User: The target is an archaeal DUF424 domain-containing protein: MWSEVTYKGQVRLADMYYSRSIQYQGSLMINICDAELIGSRIREGNLEVEISKDYFHERIGEEDAIALLRSCSIANLVGKRIVAKALEMRLASPHSVRYINGVPFLMLFKFVHTY

The starting minibinder is: NIYNKAKKALLAQLKEISKMATKKRKYKLIQTFAVFAANLMEEVKELVEDEEEVEKIKKKLAKKVRKELKKILGGDSDDDKKLIEIVMNYVFGN

Folding the sequences together gives this model.
């Protein structure tokens, strides 16, 4: 009989993201991906995209991810969970989501710092 | 101004990529950048209704991005030139 550890481990992965914050000329720019995507390789034409910690540096929880989504000026989002979160928060239109090999990518491009 | 915000978004990412210690890591990050840059260009097209203005913005951004990619990679080897053209075609090639 396997235990609660397996469920808690899966819940923790489902709540985790990787992010990199960049301050540039007075704007907060972020890159966030679903944690389970790190190490994934995605082919797009002549490009081979690797979802890596160099682009998505720090492991963060859901509360921190939501705070970054709320405060950012510009964001690059990768993954079903973080993209769904941004759409639930009405930060972008579903029409802005681009799918590459079934992986959703979303650019948040805000003109107001607090919204 | 949409052009200035788009330029800021692209150049911020490229500046961070330029800090990578190895060219191998730069090559990988530049390919991820290309996908985000293409998504940004689609947002520009949706936000700017005038197709002539979109084309002007696209040409200005392409010039800046190509210049930065050459600075990041050096631009002298065949592999460097190939990657730059793959990115430029993917992001700005239509």
């Amino acid at each position: 009989m396997w235990s609660e550890v397996t469920y808690k481990g899966q819940v923790r992965l489902a709540d985790m993201y990787y992010s990199r914050s960049i301050q540039y000329q007075g704007s907060l720019m972020i890159n966030i991906c679903d944690a389970e995507l790190i190490g994934s390789r995605i082919r797009e034409g002549n490009l081979e995209v690797e979802i890596s910690k160099d682009y998505f540096h720090e492991r963060i929880g859901e509360e921190d991810a939501i705070a970054l989504l709320r405060s950012c000026s510009i964001a690059n989002l990768v993954g079903k969970r973080i993209v769904a979160k941004a759409l639930e928060m009405r930060l972008a239109s579903p029409h802005s989501v681009r799918y590459i090999n079934g992986v959703p990518f979303l650019m948040l491009f805000k003109f107001v710092h607090t919204y | 101004n949409i052009y200035n915000k788009a330029k800021k978004a692209l150049l911020a990412q490229l500046k961070e990529i330029s800090k990578m210690a190895t060219k191998k890591r730069k090559y990988k990050l530049i390919q991820t950048f290309a996908v985000f840059a293409a998504n940004l260009m689609e947002e520009v097209k949706e936000l700017v209704e005038d197709e002539e203005e979109v084309e002007k913005i696209k040409k200005k951004l392409a010039k800046k991005v190509r210049k930065e990619l050459k600075k990041i990679l050096g631009g002298d080897s065949d592999d460097d030139k190939k990657l730059i053209e793959i990115v430029m075609n993917y992001v700005f090639g239509n």

All structures and binding outcomes here are computed predictions rather than measurements.

In the binder, Val35 rests on target Ile100 and Phe105, and Ile86 on target Asn46 and Leu47. What's the predicted binding verdict on V35N+I86E?

Model: Unfavorable: much weaker predicted binding. Asn35 shifts to target Val49, and Glu86 only grazes its former partners. Polar groups probably suit these largely greasy spots poorly, though either mutation could be responsible. The starting design remains the template.

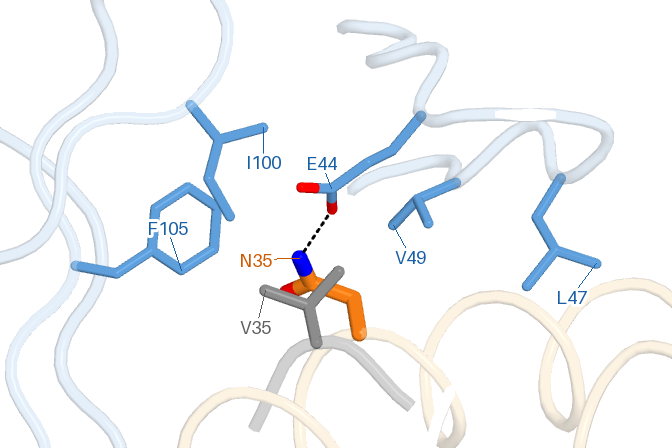
V35N near target Val49, Ile100 and Phe105, with the old side chain gray, the new one orange and target residues blue. Each close-up shows one of several predicted models, with close polar atoms joined by dashes; the text goes by what most predictions agree on, which may be fewer bonds.

User: Binder Glu16 forms a salt bridge with target Arg20 and touches Ile22. Is modelled binding weaker or stronger with E16R?

Model: Neither, so the template stays. Arg16 keeps both neighbors and hydrogen-bonds to the backbone of target Asp54, which may offset placing two positive charges together.

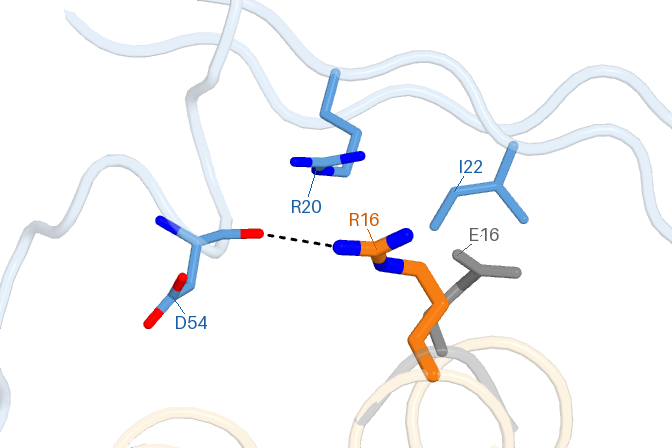
E16R with target Arg20, Ile22 and Asp54.

User: Binder Ile2 leans on target Phe111. What verdict do the predictions give I2L?

Model: Neutral; predicted binding is flat, and Ile2 stays. Leucine also reaches target Phe109, but the two similar hydrophobic side chains seem to serve equally well.

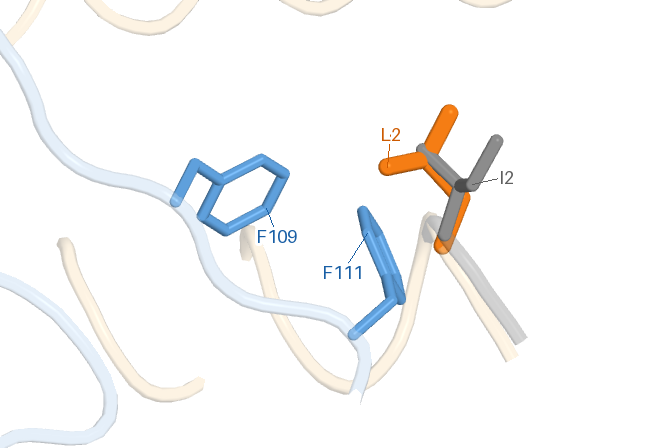
I2L with target Phe109 and Phe111.

User: Binder Ala6 grazes target Phe109, Ile17 grazes Tyr55, Ala34 touches Leu47, and Leu40 sits against Met107 and Phe109. Does A6I+I17V+A34T+L40I leave predicted affinity intact?

Model: No, predicted affinity drops sharply. Ile6 settles on target Phe109 while Ile40 loses it, Val17 has no stable partner, and Thr34 keeps Leu47. Binder Lys5 also loses its hydrogen bonds. Disturbed packing around target Phe109 is a possible cause.

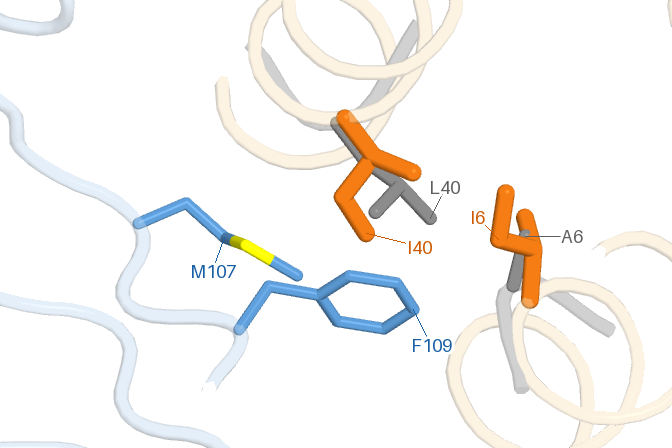
L40I and A6I with target Met107 and Phe109.

User: Binder Phe36 nestles among target Tyr55, Phe56, Asn76, Leu77, Val78 and Phe105. Is F36H a predicted upgrade or downgrade?

Model: An upgrade in the model, and the new template. His36 gives up target Leu77 and Val78 but hydrogen-bonds to Tyr55. A ring with polar atoms may suit this partly polar pocket in the present design.

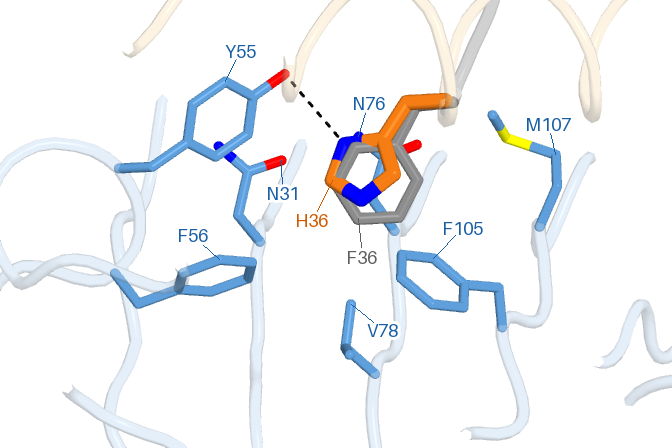
F36H with target Tyr55, Phe56, Asn76 and Phe105.

User: Binder Gln13 hydrogen-bonds to target Asn31 and Tyr55. Thr32 touches target Val49 and Tyr55 and bonds to the Glu50 backbone. Where does Q13N+T32I land relative to the template?

Model: Far below it in predicted binding. Asn13 trades target Asn31 for Asn76 and touches Met29. Ile32 loses the backbone bond but adds target Phe56 and Phe105. These exchanges don't readily explain so large a fall.

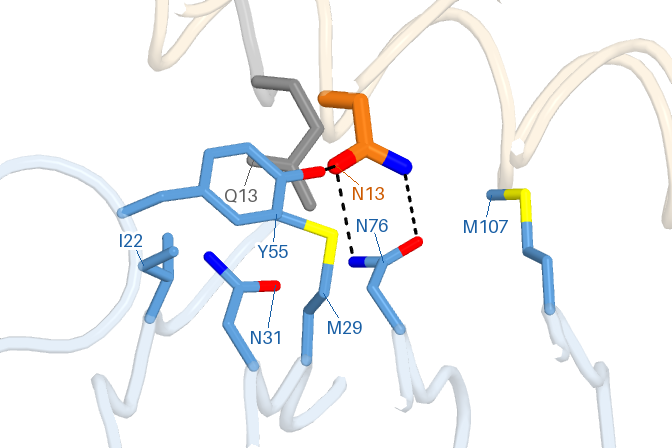
Q13N with target Met29, Asn31, Tyr55 and Asn76.

User: Binder Ala12 touches target Tyr24 and Met29, Lys15 touches Tyr24, Glu16 pairs with Arg20, and Leu40 meets Met107 and Phe109. What's the computed verdict on A12L+K15H+E16S+L40Y?

Model: Unfavorable: far weaker computed binding. Leu12 and Tyr40 keep the same partners, Ser16 replaces the salt bridge with a hydrogen bond, and His15 disengages. Binder Lys8 also leaves target Tyr24. Lost cover on that ring, or crowding by Tyr40, may contribute.

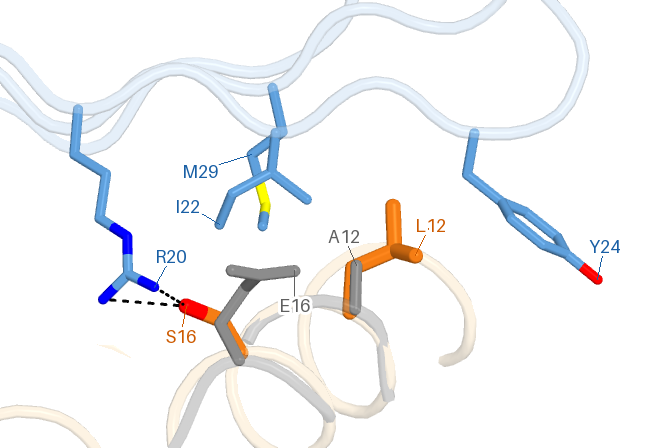
A12L and E16S with target Arg20, Ile22, Tyr24 and Met29.

User: Binder Lys5 bonds to target Ser73 and the Lys110 backbone, and Tyr90 to target Glu44. Ala12 and Leu40 sit as before. Is predicted binding weaker or stronger with K5F+A12W+L40V+Y90E?

Model: Much weaker, the model predicts. Phe5 keeps only nonpolar contacts, Trp12 leaves target Tyr24 for Ile22 and Asn31, and Val40 retains its partners. Glu90 puts a negative charge beside target Glu44, a plausible liability that isn't tested alone.

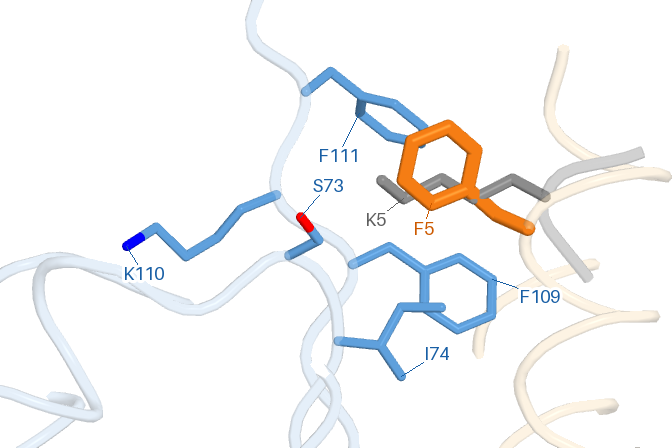
K5F with target Ser73, Phe109, Lys110 and Phe111.

User: Binder Thr32 still bonds to the target's Glu50 backbone, while Glu43 bonds to target Ser96 and touches Met107. What predicted verdict would you give T32I+E43Q?

Model: Favorable; predicted binding goes up, and this becomes the template. Ile32 lies against target Glu50, Tyr55 and Phe56. Gln43 hydrogen-bonds to the target's Met107 backbone, and His36 to that of Leu77. Glutamine can donate a hydrogen bond where glutamate cannot, which may help, although the mutations share the credit.

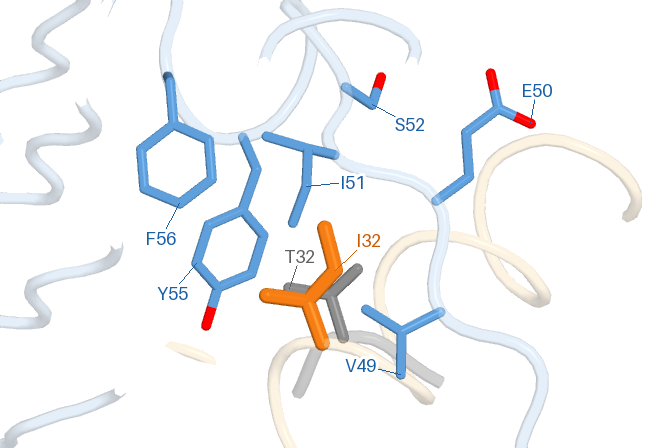
T32I with target Val49, Glu50, Tyr55 and Phe56.

User: Binder Glu16 retains its bridge to target Arg20, and Phe33 just brushes target Tyr55. Does E16K+F33M preserve modelled affinity?

Model: No, modelled affinity drops. Lys16 faces target Arg20 with a like charge, and Met33 remains peripheral. Arginine was tolerated at 16, so charge alone is an incomplete explanation. Lysine lacks its compensating backbone bond, and losing Phe33 may also matter.

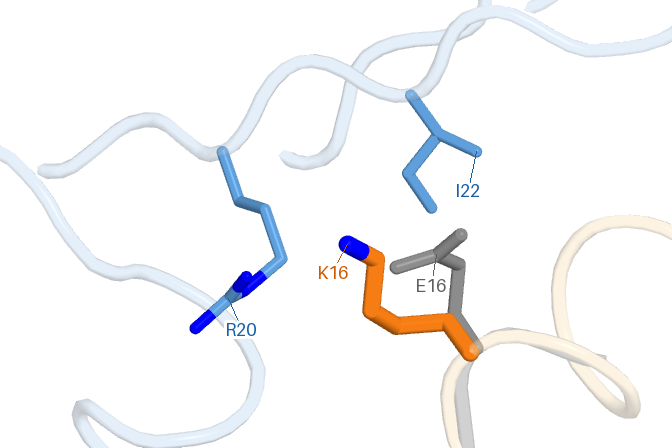
E16K with target Arg20 and Ile22.

User: Binder Lys5 now touches target Phe109 and Phe111, Gln13 bonds to Asn31 and Tyr55, Met20 touches Asp54, and Leu29 touches Asp54 and Tyr55. Is K5R+Q13N+M20K+L29D a predicted upgrade or downgrade?

Model: A predicted upgrade, so all four join the template. Arg5 bonds to the target's Lys110 backbone, Asn13 bonds to Asn76, and Asp29 keeps Tyr55, although Lys20 sits near the positive Arg20. Binder His36 and Asn39 gain target Leu106, and Ala38 gains Arg98, suggesting better seating of the second helix. Q13N and T32I fared badly together earlier, so their surroundings evidently matter.

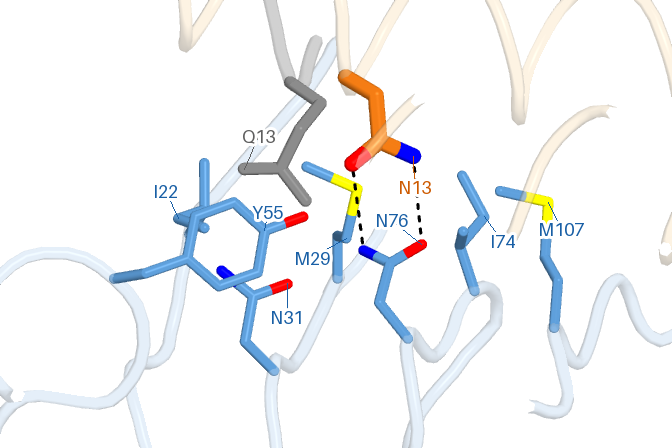
Q13N with target Met29, Asn31, Tyr55 and Asn76.

User: Binder Glu46 hydrogen-bonds to target Ser93 and Ser96. Where is E46N predicted to land against the template?

Model: On par in predicted binding, so Glu46 stays. The shorter Asn46 only skims target His95 and Ser96, suggesting that those loop hydrogen bonds add little.

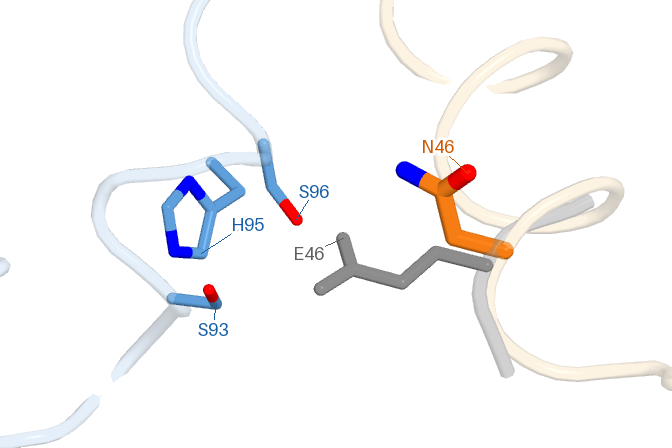
E46N with target Ser93, His95 and Ser96.

User: Binder Ile32 rests on target Val49 and Tyr55, and Asn39 bonds to the target backbone at Ser96 and Met107. What's the modelled verdict on I32T+N39Y?

Model: Unfavorable: much weaker modelled binding. Thr32 regains its bond to target Glu50. Tyr39 bonds to the target backbone at Ser96 and Val97 but no longer Met107, and binder Asn13 loses its bond to target Asn76. The bulky ring may unseat the helix, though the reversion to threonine could contribute.

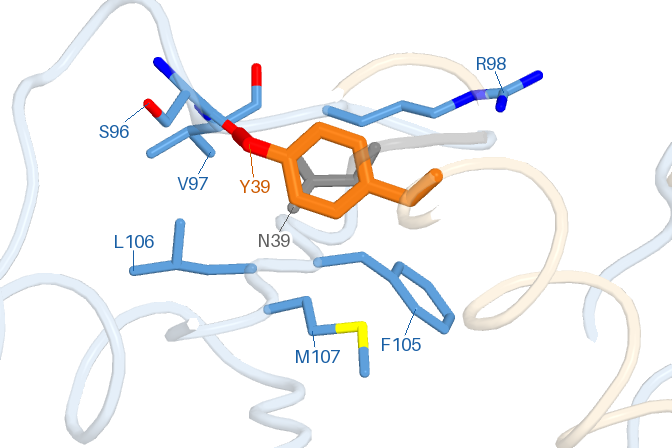
N39Y with target Ser96, Val97, Arg98 and Met107.

User: Binder His36 bonds to the target's Leu77 backbone and touches Asn76, Phe105, Leu106 and Met107. Is expected binding weaker or stronger with H36F?

Model: Neither, and His36 stays. Phe36 loses the bond but adds contact with target Tyr55, Phe56 and Val78, which probably compensates. Histidine's earlier predicted advantage seems to depend on the rest of the binder.

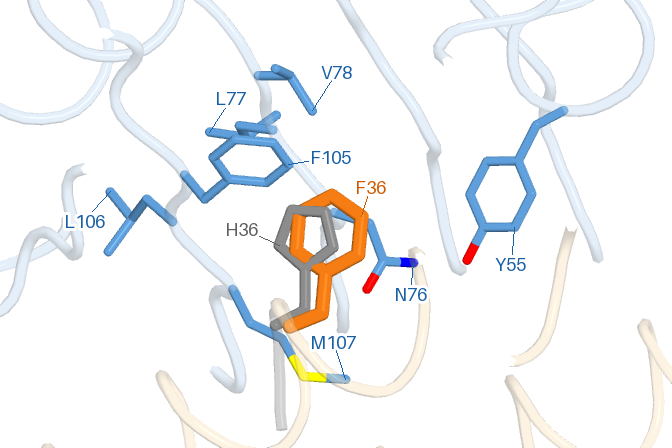
H36F with target Tyr55, Leu77, Val78 and Phe105.

User: Binder Lys20 lies near target Arg20, Lys28 pairs with Glu50, Leu40 meets Met107 and Phe109, and Ile86 meets Asn46 and Leu47. What verdict does the model give K20L+K28M+L40F+I86M?

Model: Unfavorable; predicted binding goes down steeply. Leu20 finds no lasting partner, Met28 cannot form the salt bridge, and Phe40 and Met86 keep the same neighbors. Binder Glu42 also loses its bridge to target Arg98. Lost charge pairs or extra bulk at 40 could be responsible.

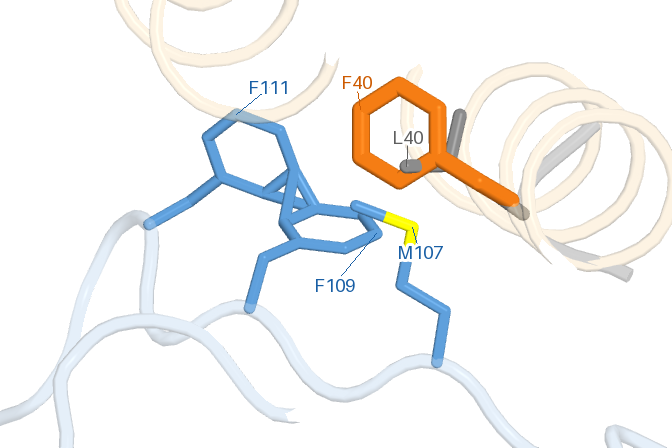
L40F with target Met107, Phe109 and Phe111.

User: Binder Arg5 bonds to the target's Lys110 backbone and touches Phe111, while Ala12 touches target Tyr24 and Met29. Does R5V+A12L leave predicted affinity intact?

Model: Yes, predicted affinity is intact, and the template is unchanged. Val5 lies against target Phe109 and Phe111, perhaps making up for the missing bond. Leu12 keeps alanine's partners, so there appears to be room for it.

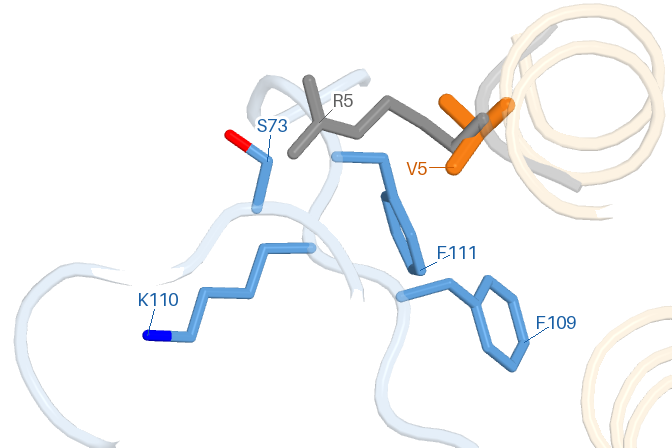
R5V with target Phe109, Lys110 and Phe111.

User: Binder Arg5 bonds to target Lys110, Asn13 to Asn76 and His36 to Leu77, while Ile32 touches Val49 and Tyr55. Is R5F+N13T+I32T+H36F a predicted upgrade or downgrade?

Model: A large predicted downgrade. All those hydrogen bonds disappear. Phe5 meets target Ile74, Phe109 and Phe111, Thr13 moves to Tyr55, Thr32 keeps its neighbors, and Phe36 fills the pocket. H36F alone was neutral, so the other mutations, or the accumulated losses, are likelier causes.

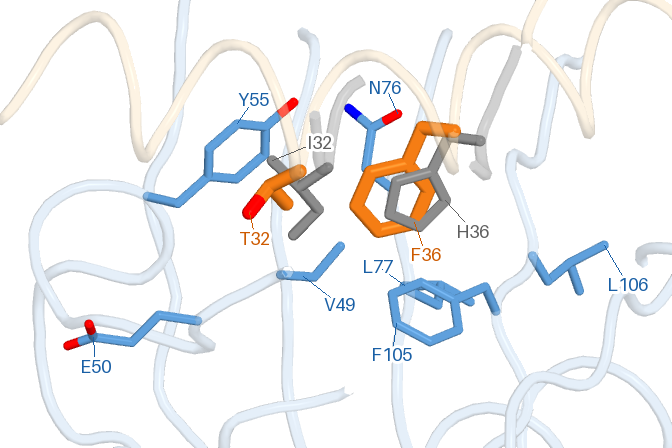
H36F and I32T with target Val49, Tyr55, Asn76 and Leu77.

User: Which design is best overall, and what does this target want?

Model: The best carries K5R+Q13N+M20K+L29D+T32I+F36H+E43Q. It has a confidently modelled interface and is predicted to bind far better than the start: NIYNRAKKALLANLKEISKKATKKRKYKDIQIFAVHAANLMEQVKELVEDEEEVEKIKKKLAKKVRKELKKILGGDSDDDKKLIEIVMNYVFGN

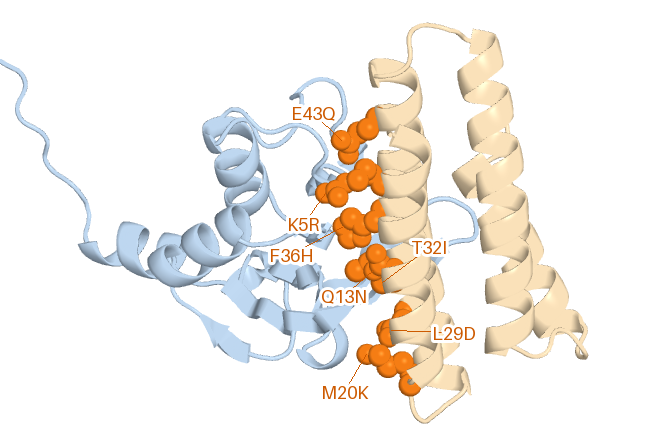
The final complex, with the target pale blue, the binder pale orange and side chains changed from the start as orange spheres.

The predictions favor a second helix that combines hydrophobic packing with hydrogen bonds to the target's backbone. Its core is Ile32 against target Val49 and Tyr55, Val35 against Ile100 and Phe105, histidine or phenylalanine at 36, and Leu40 against Met107 and Phe109. The amides of binder Asn39 and Gln43 reach the target backbone at Met107.

Around that core, the favored design pairs binder Lys28 with target Glu50 and Glu42 with Arg98, bonds Asn13 to Asn76, and covers target Leu47 with Ile86 and Tyr90. Binder positions 2, 5, 12, 16 and 46 tolerate some variation.

The predictions argue against polar residues at 35 and 86, a bulky ring at 39, phenylalanine at 5, an acid facing target Glu44, and replacing Leu40. Each of those appears only alongside other mutations, so the individual warnings remain tentative.